Mutating a nanobody against dynein light chain roadblock

Target, eukaryotic dynein light chain roadblock: MASEVEDTLKRIQSHRGVIGTIVVNNEGIPIKSTLDNSTSVQYAGLIQQLADKARSVVRDLDPSNDLMFLRMRTKKHEIMVAPDKDFIMIVIQNPTEAQS

Starting nanobody, numbered sequentially along the chain: QVQLVESGGGSVQAGGSLRLSCAASGSTSSLKAMGWFRQAPGKEREGVAALRVKSGTTYYADSVKGRFTVSLDNAKNTVYLQMNSLKPEDTALYYCAAVTLGIKDVLNENHMQYWGQGTQVTVSA

Structure prediction before any mutation:
Amino acid sequence: MASEVEDTLKRIQSHRGVIGTIVVNNEGIPIKSTLDNSTSVQYAGLIQQLADKARSVVRDLDPSNDLMFLRMRTKKHEIMVAPDKDFIMIVIQNPTEAQS
Amino acid sequence: QVQLVESGGGSVQAGGSLRLSCAASGSTSSLKAMGWFRQAPGKEREGVAALRVKSGTTYYADSVKGRFTVSLDNAKNTVYLQMNSLKPEDTALYYCAAVTLGIKDVLNENHMQYWGQGTQVTVSA
């Protein structure tokens, strides 16, 4: 169980274009991160609020549904957010790998 | 978009010095870290020296501490690597790299976003 999560993180971190990863607990605290502390706290807090709202929207549109993941492309990064029962996984990617 | 161009590579005798330059152009105001990586023939690329743009904090691989100095000229958006007391083991293709995200380990190549084409450094015995 714990090794499956860690193996998944290692696999994600090895993908080309992944420049950062954060695992955030249900209290908004980063429990694993490749980012510095201030960046980790900033991303964790803001993205958890966004993910909570996105989940609420999905559930309001259809109460039998749930958010599987959220992907945001910004000018500088692509940010993927995968909520789970016990944590949120945040993956930051270089958008150049996704652009052609 | 950021472009990085290295210069200053060359051949030198062991014990000598070289200074590498990396000029950054484009959307450089968003850079959070810049640094130098190297790849010797048949080896994996490794972090050599890097700095955080805002704080100026520097980081070095153990193999180059005391011999190499990384610095930044903010006005020119140019990062330098002063390499002193060069050894044959320092022979490698040296790359400049940069990232727009506050990463924990600035010597980890996997977390760099922009790369130069590299400049060769050859140190003869």
């Amino acid at each position: 169980m714990a090794s499956e999560v860690e193996d998944t993180l290692k696999r994600i971190q090895s993908h080309r274009g992944v420049i950062g990863t954060i695992v955030v607990n249900n209290e908004g605290i980063p429990i694993k991160s490749t980012l510095d502390n201030s960046t980790s706290v900033q991303y964790a807090g803001l993205i958890q609020q966004l993910a909570d709202k996105a989940r609420s929207v999905v559930r309001d549109l259809d109460p039998s549904n749930d958010l599987m993941f959220l992907r945001m492309r910004t000018k500088k990064h692509e940010i993927m957010v995968a909520p789970d029962k016990d944590f949120i996984m945040i993956v930051i990617q270089n958008p150049t790998e996704a652009q052609s | 978009q950021v472009q990085l161009v290295e210069s200053g590579g060359g051949s030198v005798q062991a014990g000598g010095s070289l200074r590498l330059s990396c000029a950054a152009s484009g959307s450089t105001s968003s850079l959070k870290a810049m640094g130098w990586f190297r790849q010797a023939p048949g080896k994996e690329r490794e972090g050599v020296a890097a700095l955080r743009v805002k704080s100026g904090t520097t980081y070095y691989a153990d193999s180059v501490k005391g011999r190499f100095t990384v610095s930044l000229d903010n006005a020119k958006n140019t990062v330098y690597l002063q390499m002193n007391s060069l050894k044959p083991e320092d022979t490698a293709l040296y790359y400049c790299a940069a990232v727009t995200l506050g990463i924990k380990d600035v010597l980890n190549e996997n977390h760099m976003q922009y790369w130069g084409q590299g400049t060769q450094v050859t140190v003869s015995a």

All structures and binding effects described here were computed, and none has been tested by experiment.

1. The first variant carried p.His111Leu in the nanobody's third complementarity-determining region (CDR3), where histidine rested against target Ile19 and Thr34. Predicted binding was reduced relative to the starting design, which remained the baseline, meaning the best design so far. Leucine kept the contact with Ile19 but lost Thr34, suggesting that a purely hydrophobic side chain suited only part of this site.

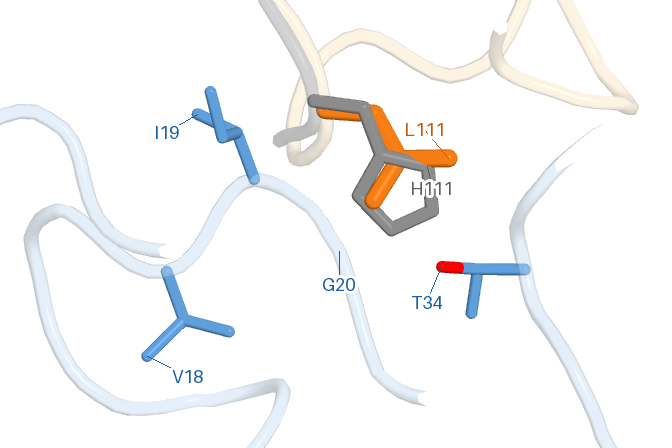
The p.His111Leu site, with the old side chain in gray, the new one in orange, and target Val18, Ile19, Gly20 and Thr34 in blue. Dashes in these pictures mark polar contacts in a single prediction; the text follows the consensus of the predictions, so the two can differ.

2. Two CDR3 mutations, p.Asn110Leu and p.His111Ile, were made together. Asn110 had only grazed target Val18 and Ile19, while His111 lay against Ile19 and Thr34. By the model, this variant was far less likely to bind than the baseline. No reliable bound arrangement emerged, so the cost of replacing these polar residues could not be traced to either one.

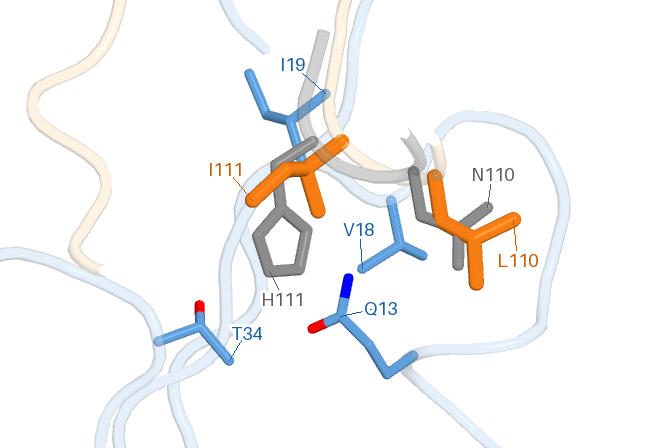
Mutations p.His111Ile and p.Asn110Leu beside target Gln13, Val18, Ile19 and Thr34.

3. The mutation p.Gly102Thr added a branched side chain to a CDR3 residue whose backbone hydrogen-bonded to that of target Asp36. It was computed to be unfavorable. Threonine kept the bond and leaned on Asp36, and binder Gln113 reached target Ile19, but binder Leu101 lost contact with target Tyr43. Branching near the backbone may have displaced the neighboring leucine.

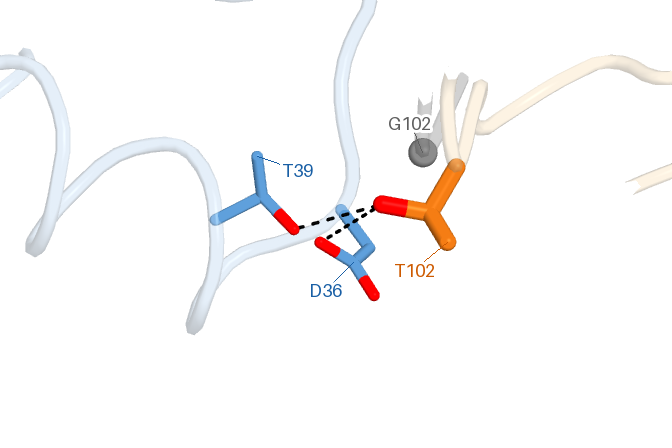
Mutation p.Gly102Thr with target Asp36 and Thr39.

4. A broader CDR3 change combined p.Gly102Tyr, p.Ile103Lys, p.His111Met and p.Gln113Ser. On the target, Gly102 had bonded to Asp36, Ile103 had brushed Ile19 and residues 34–36, His111 had touched Ile19 and Thr34, and Gln113 had hydrogen-bonded to Asn94 and the Lys76 backbone. The combination was predicted to be very harmful. The model could not place the nanobody with confidence, leaving the cause unresolved.

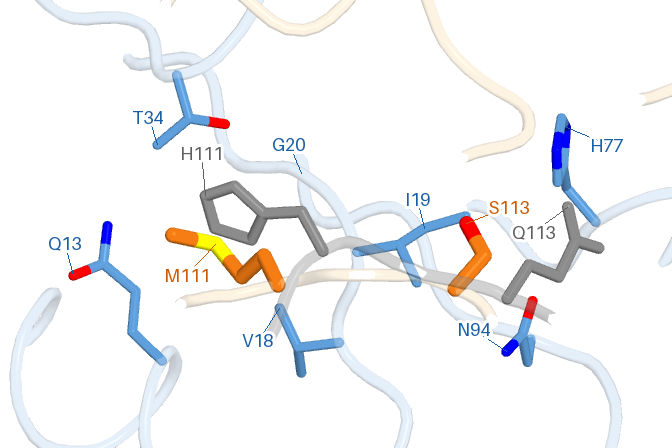
Mutations p.His111Met and p.Gln113Ser among target residues including Ile19, Thr34, His77 and Asn94.

5. Next, p.Gly102Tyr was made alone, again at the backbone link to target Asp36. It was expected to hurt binding, though less severely than the preceding combination. The link survived and binder Gln113 gained contact with target Ile19, but it lost its bond to the target Lys76 backbone. Binder Leu101 and His111 also parted from target Tyr43 and Ile19, respectively. Tyrosine apparently disturbed the loop without adding packing of its own.

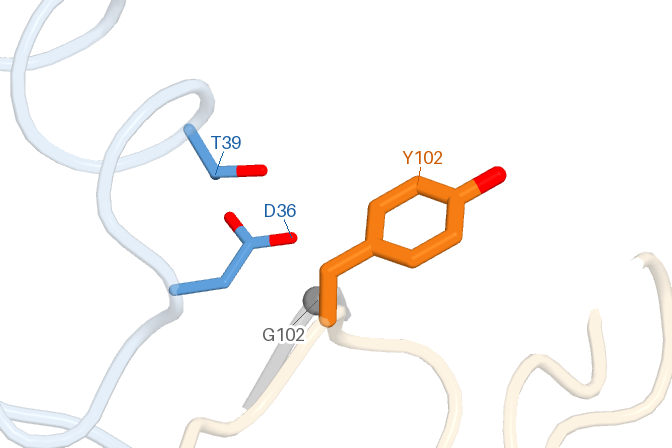
Mutation p.Gly102Tyr near target Asp36 and Thr39.

6. This variant paired p.Ser30Gly in CDR1 with p.Thr100Asp in CDR3. Ser30 had lain against target Lys76, and Thr100 had hydrogen-bonded to target His77. Predicted binding improved, and both mutations entered the baseline. Gly30 scarcely reached Lys76, but Asp100 now touched it while keeping the His77 bond, and binder Gln113 also bonded to His77. A negative charge near the lysine may have helped, although neither mutation was tested alone.

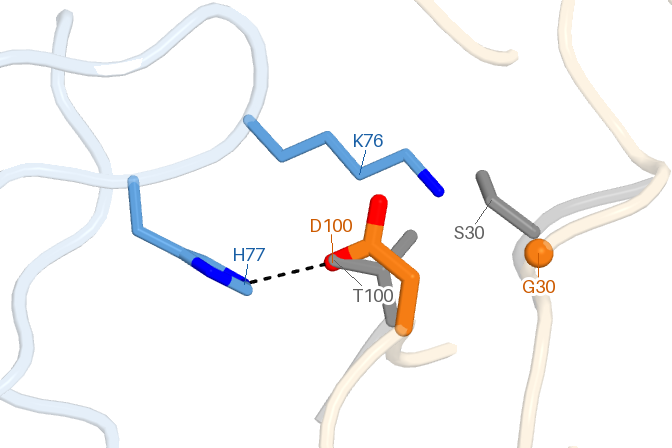
Mutations p.Thr100Asp and p.Ser30Gly with target Lys76 and His77.

7. With p.His111Arg, a long, positively charged side chain replaced the CDR3 histidine that touched target Ile19 and Thr34. The change was computed to be favorable and was carried forward. Arginine gave up Thr34, lay against target Gln13 and Ile19, and hydrogen-bonded to the backbones of Gln13 and Val18. Binder Asn110 also gained a bond to the Gln13 backbone. Arginine's reach and hydrogen-bond donors probably suited the target's carbonyl oxygens, outweighing some lost contacts elsewhere and the approach of binder framework Arg45 to the like-charged target Arg16.

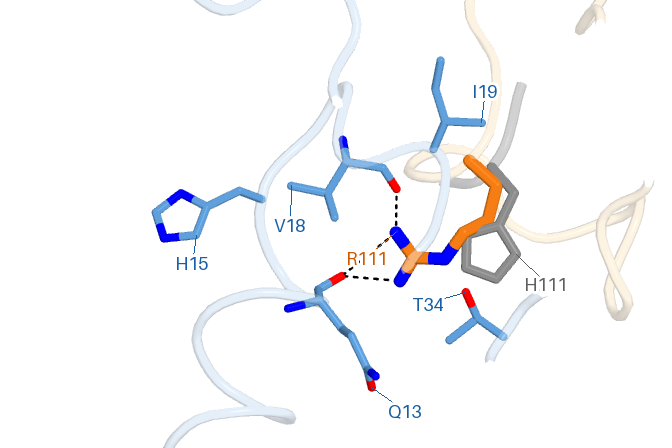
Mutation p.His111Arg with target Gln13, His15, Val18, Ile19 and Thr34.

8. The CDR3 mutations p.Leu101Phe, p.Gly102Ser, p.Lys104Ser and p.Asn110Asp came together. Leu101 had nestled among target Ile19, Tyr43, His77 and Ile92, while Gly102 and Lys104 had bonded to the target backbone at Ser33, Thr34 and Asp36. Asn110 by now engaged target residues 13–18, largely through their backbone. Predicted binding fell sharply. With no dependable model of the complex, no single mutation could be blamed.

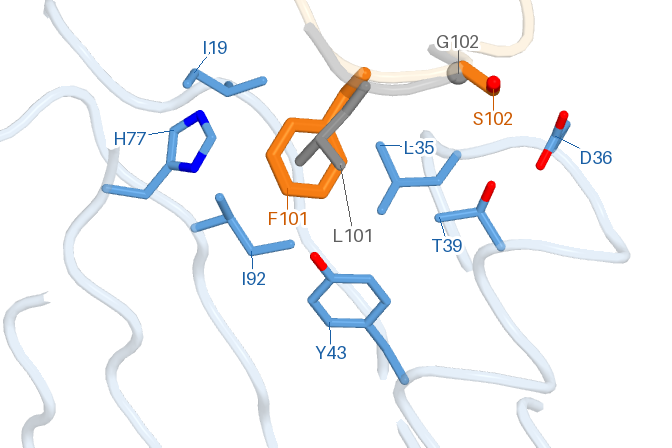
Mutations p.Leu101Phe and p.Gly102Ser near target residues including Ile19, Asp36, Tyr43 and Ile92.

9. The mutation p.Gly102His placed an imidazole ring where CDR3 paired with the backbone of target Asp36. Predicted binding was essentially unchanged, so the baseline kept glycine. Histidine preserved the backbone bond and rested on Asp36 without costing contacts elsewhere. The position seemed able to accept a sizable side chain, provided that its neighbors stayed in place.

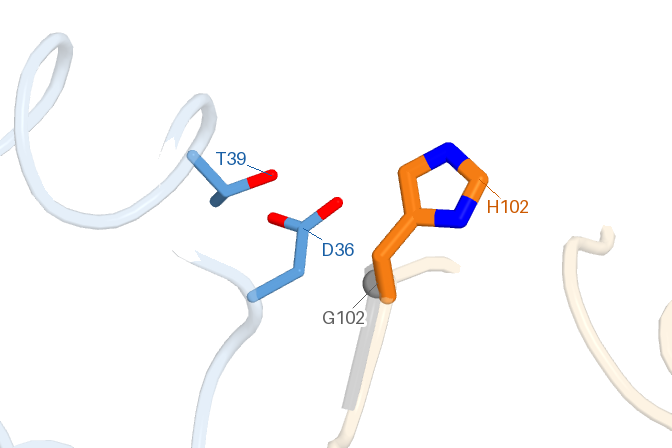
Mutation p.Gly102His beside target Asp36 and Thr39.

10. Another CDR3 variant carried p.Leu101Phe, p.Ile103Pro, p.Asn110Gly and p.Arg111Leu. Leu101 had occupied the hydrophobic patch around target Tyr43, Ile103 had made only glancing contacts, and Asn110 and Arg111 had bonded to the target backbone between Gln13 and Val18. The model judged binding much less likely and found no convincing placement. Crowding by phenylalanine, altered loop geometry and lost hydrogen bonds were all plausible causes, but they could not be separated.

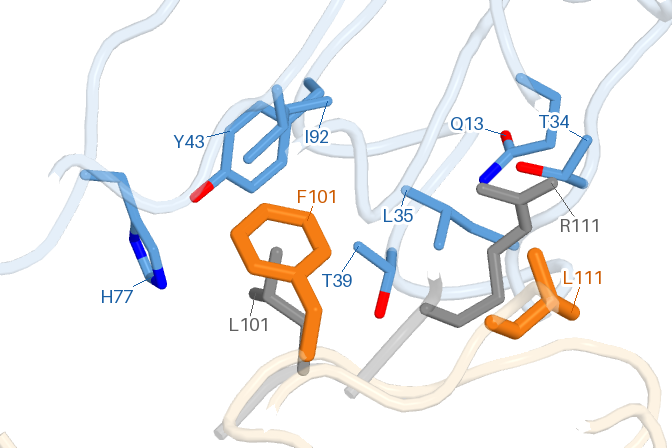
Mutations p.Leu101Phe and p.Arg111Leu with target residues including Gln13, Leu35, Tyr43 and His77.

11. Adjacent CDR3 residues were changed by p.Gly102Ser and p.Ile103Leu. The glycine had bonded to target Asp36, and the isoleucine had skimmed target Ile19, Thr34 and Leu35. Together the mutations were predicted to be harmful. Their own contacts changed little, but binder Leu101 exchanged target Tyr43 for Leu35, and binder Asn110 lost its bonds to the backbones of target Gln13 and Ser14. The penalty probably arose indirectly, through the way the loop sat.

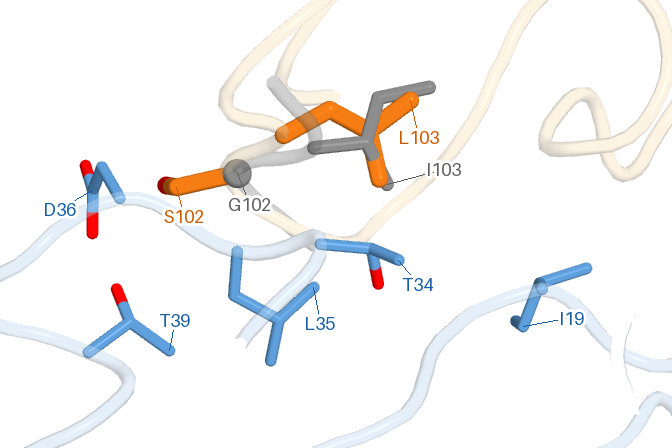
Mutations p.Gly102Ser and p.Ile103Leu near target Ile19, Thr34, Leu35, Asp36 and Thr39.

12. This variant combined p.Asp100Ser, p.Ile103Val, p.Glu109Asp and p.Arg111His in CDR3. Asp100 had bonded to target His77, Ile103 had hardly engaged the surface, Glu109 had formed a salt bridge with target Arg16, and Arg111 had bonded to target Gln13 and Val18. The set was computed to be unfavorable. Ser100 bonded to His77 through its backbone and Val103 stayed peripheral, while Asp109 made no lasting contact and His111 only brushed the target. The shorter side chains at 109 and 111 probably fell short of their former partners.

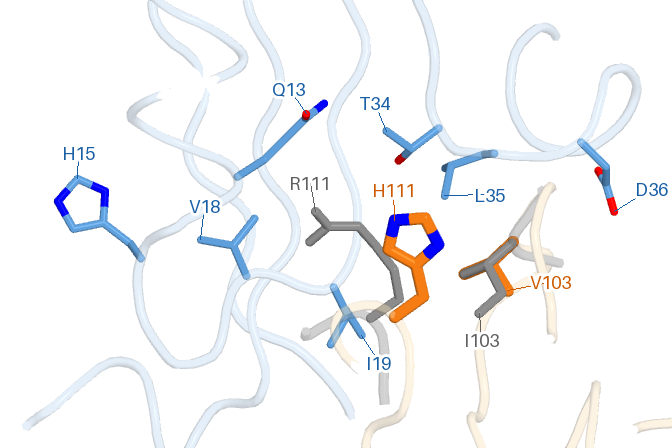
Mutations p.Arg111His and p.Ile103Val among target residues including Gln13, Val18, Ile19 and Thr34.

13. The mutation p.Ile103Val was then paired with p.Arg111Tyr, replacing the loosely contacting isoleucine and the arginine that bonded to target Gln13 and Val18. This pair was expected to hurt binding. Val103 again made little contact, and Tyr111 lay against target Ile19 and Thr34 without reproducing arginine's hydrogen bonds. Binder Asn110 also lost its bonds to target Gln13 and Ser14. Aromatic packing seemed a poor substitute for this polar network, though valine's share remained unknown.

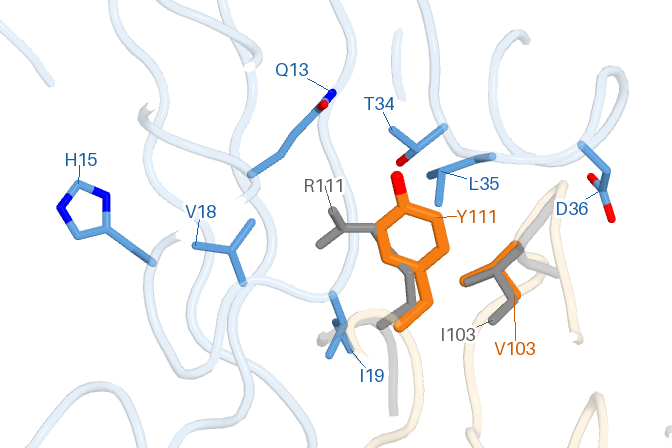
Mutations p.Arg111Tyr and p.Ile103Val with target residues including Gln13, Ile19, Thr34 and Leu35.

14. The CDR1 mutation p.Gly30Asp accompanied p.Gly102Glu, p.Ile103Val and p.Lys104Arg in CDR3. Gly30 had lacked a stable contact, Gly102 had bonded to target Asp36, and Ile103 had grazed the surface. Lys104 had bonded to the backbones of target Ser33 and Thr34 and touched Leu35. By the model, the variant was more likely to bind, and it became the baseline. Asp30 formed a salt bridge with target Lys76, Glu102 kept its backbone bond and leaned on Asp36, and Val103 settled against Leu35. Arg104 traded the Ser33 bond for bonds to target Asn37 and the Leu35 backbone. A closer fit along this stretch may have explained the gain, but no mutation could be credited alone.

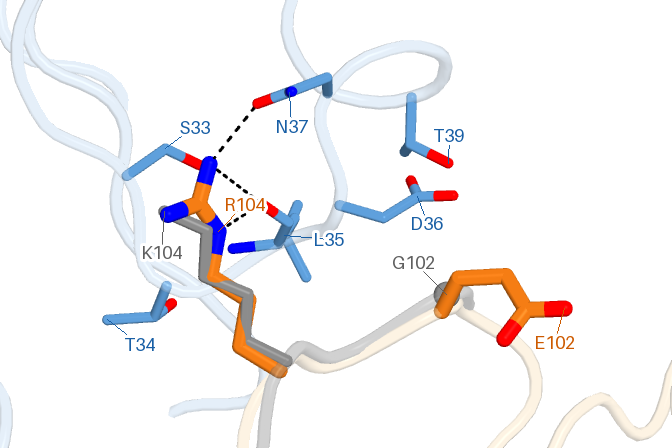
Mutations p.Lys104Arg and p.Gly102Glu along target Ser33 to Asn37 and Thr39.

15. Acidic residues entered CDR3 through p.Arg104Asp and p.Asn110Glu. Arg104 had engaged target Thr34, Leu35 and Asn37, and Asn110 had lain along target residues 13–18. Predicted binding was greatly reduced. The nanobody shifted, leaving Asp104 touching only Thr34 and Glu110 without a steady partner. Binder Leu101 lost target Tyr43, and the charge of binder Glu102 came close to that of target Asp36. Lost hydrogen-bond donors and charge repulsion may both have contributed.

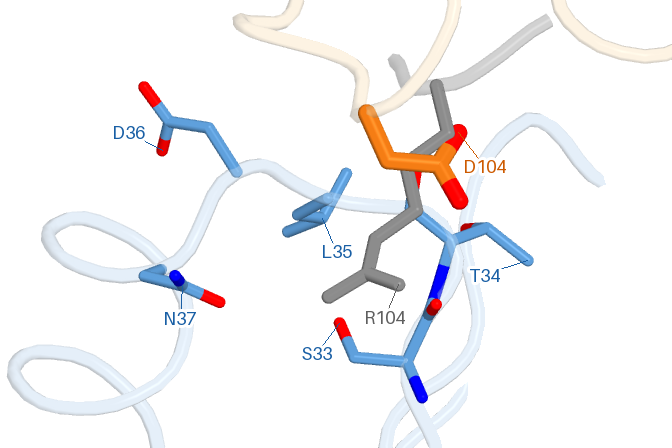
Mutation p.Arg104Asp beside target Ser33 to Asn37.

16. With p.Arg104Phe, an aromatic ring replaced the CDR3 side chain that hydrogen-bonded to target Asn37 and the Leu35 backbone. The mutation was predicted to be harmful. Phenylalanine lay across target residues 33–36 and retained the backbone pairing with Thr34, but it could not make arginine's side-chain bonds. Polar interactions or positive charge therefore seemed to matter more here than broad packing.

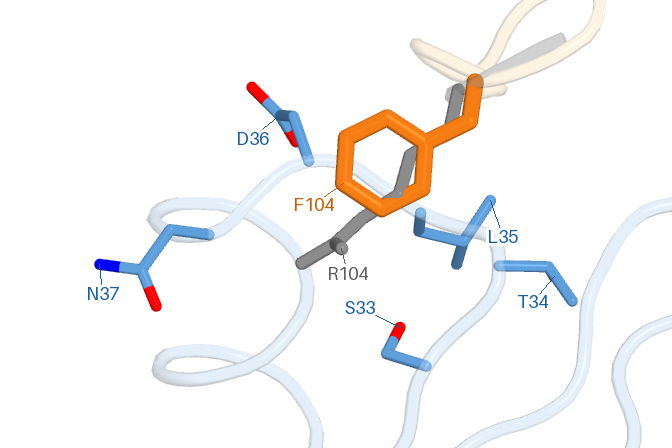
Mutation p.Arg104Phe with target Ser33 to Asn37.

17. The mutation p.Asp30Ser restored the original CDR1 residue in place of the aspartate that formed a salt bridge with target Lys76. It was predicted to be harmless but offered no clear gain, so the baseline kept aspartate. Serine scarcely reached Lys76, and binder Gln113 lost its backbone bond to target Asn94. The salt bridge apparently contributed little, which pointed toward the CDR3 mutations as the source of the gain in variant 14.

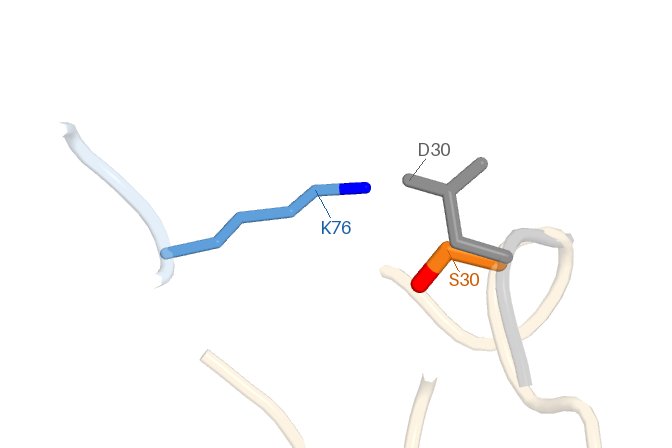
Mutation p.Asp30Ser near target Lys76.

The best design was variant 14, which the model judged far more likely to bind than the starting nanobody, with a confidently predicted interface. Relative to the start, it carried p.Ser30Asp, p.Thr100Asp, p.Gly102Glu, p.Ile103Val, p.Lys104Arg and p.His111Arg.

Final sequence: QVQLVESGGGSVQAGGSLRLSCAASGSTSDLKAMGWFRQAPGKEREGVAALRVKSGTTYYADSVKGRFTVSLDNAKNTVYLQMNSLKPEDTALYYCAAVDLEVRDVLNENRMQYWGQGTQVTVSA

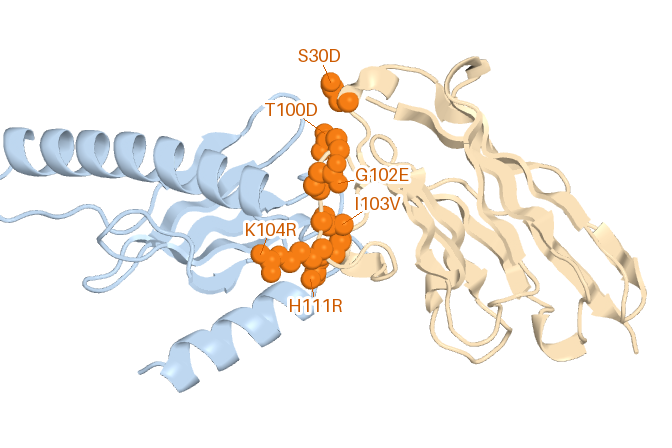
The final complex, with the target in pale blue, the nanobody in pale orange, and side chains that differ from the start as orange spheres.

The predictions favored a CDR3 that combined a hydrophobic anchor with hydrogen bonds to the target's backbone. Binder Leu101 supplied the anchor among target Ile19, Leu35, Tyr43, His77 and Ile92, although it was never mutated alone. Arginine was preferred at binder position 111, reaching target Gln13 and Val18, and it also suited position 104, beside target residues 34–37. Binder Asn110 followed the target backbone from residue 13 to 18, with support from binder Glu109 at target Arg16, binder Asp100 at target His77, and binder Gln113 at target Lys76 and Asn94. Binder position 30 accepted serine or aspartate, while position 102 accepted glycine, histidine or, alongside Val103 and Arg104, glutamate.

The predictions disfavored exchanging the binder's hydrogen-bond donors at 104 and 111 for side chains that offered mainly packing, and making 104 and 110 acidic together. They also disfavored threonine or tyrosine at 102, both of which were accompanied by the loss of contact between binder Leu101 and target Tyr43.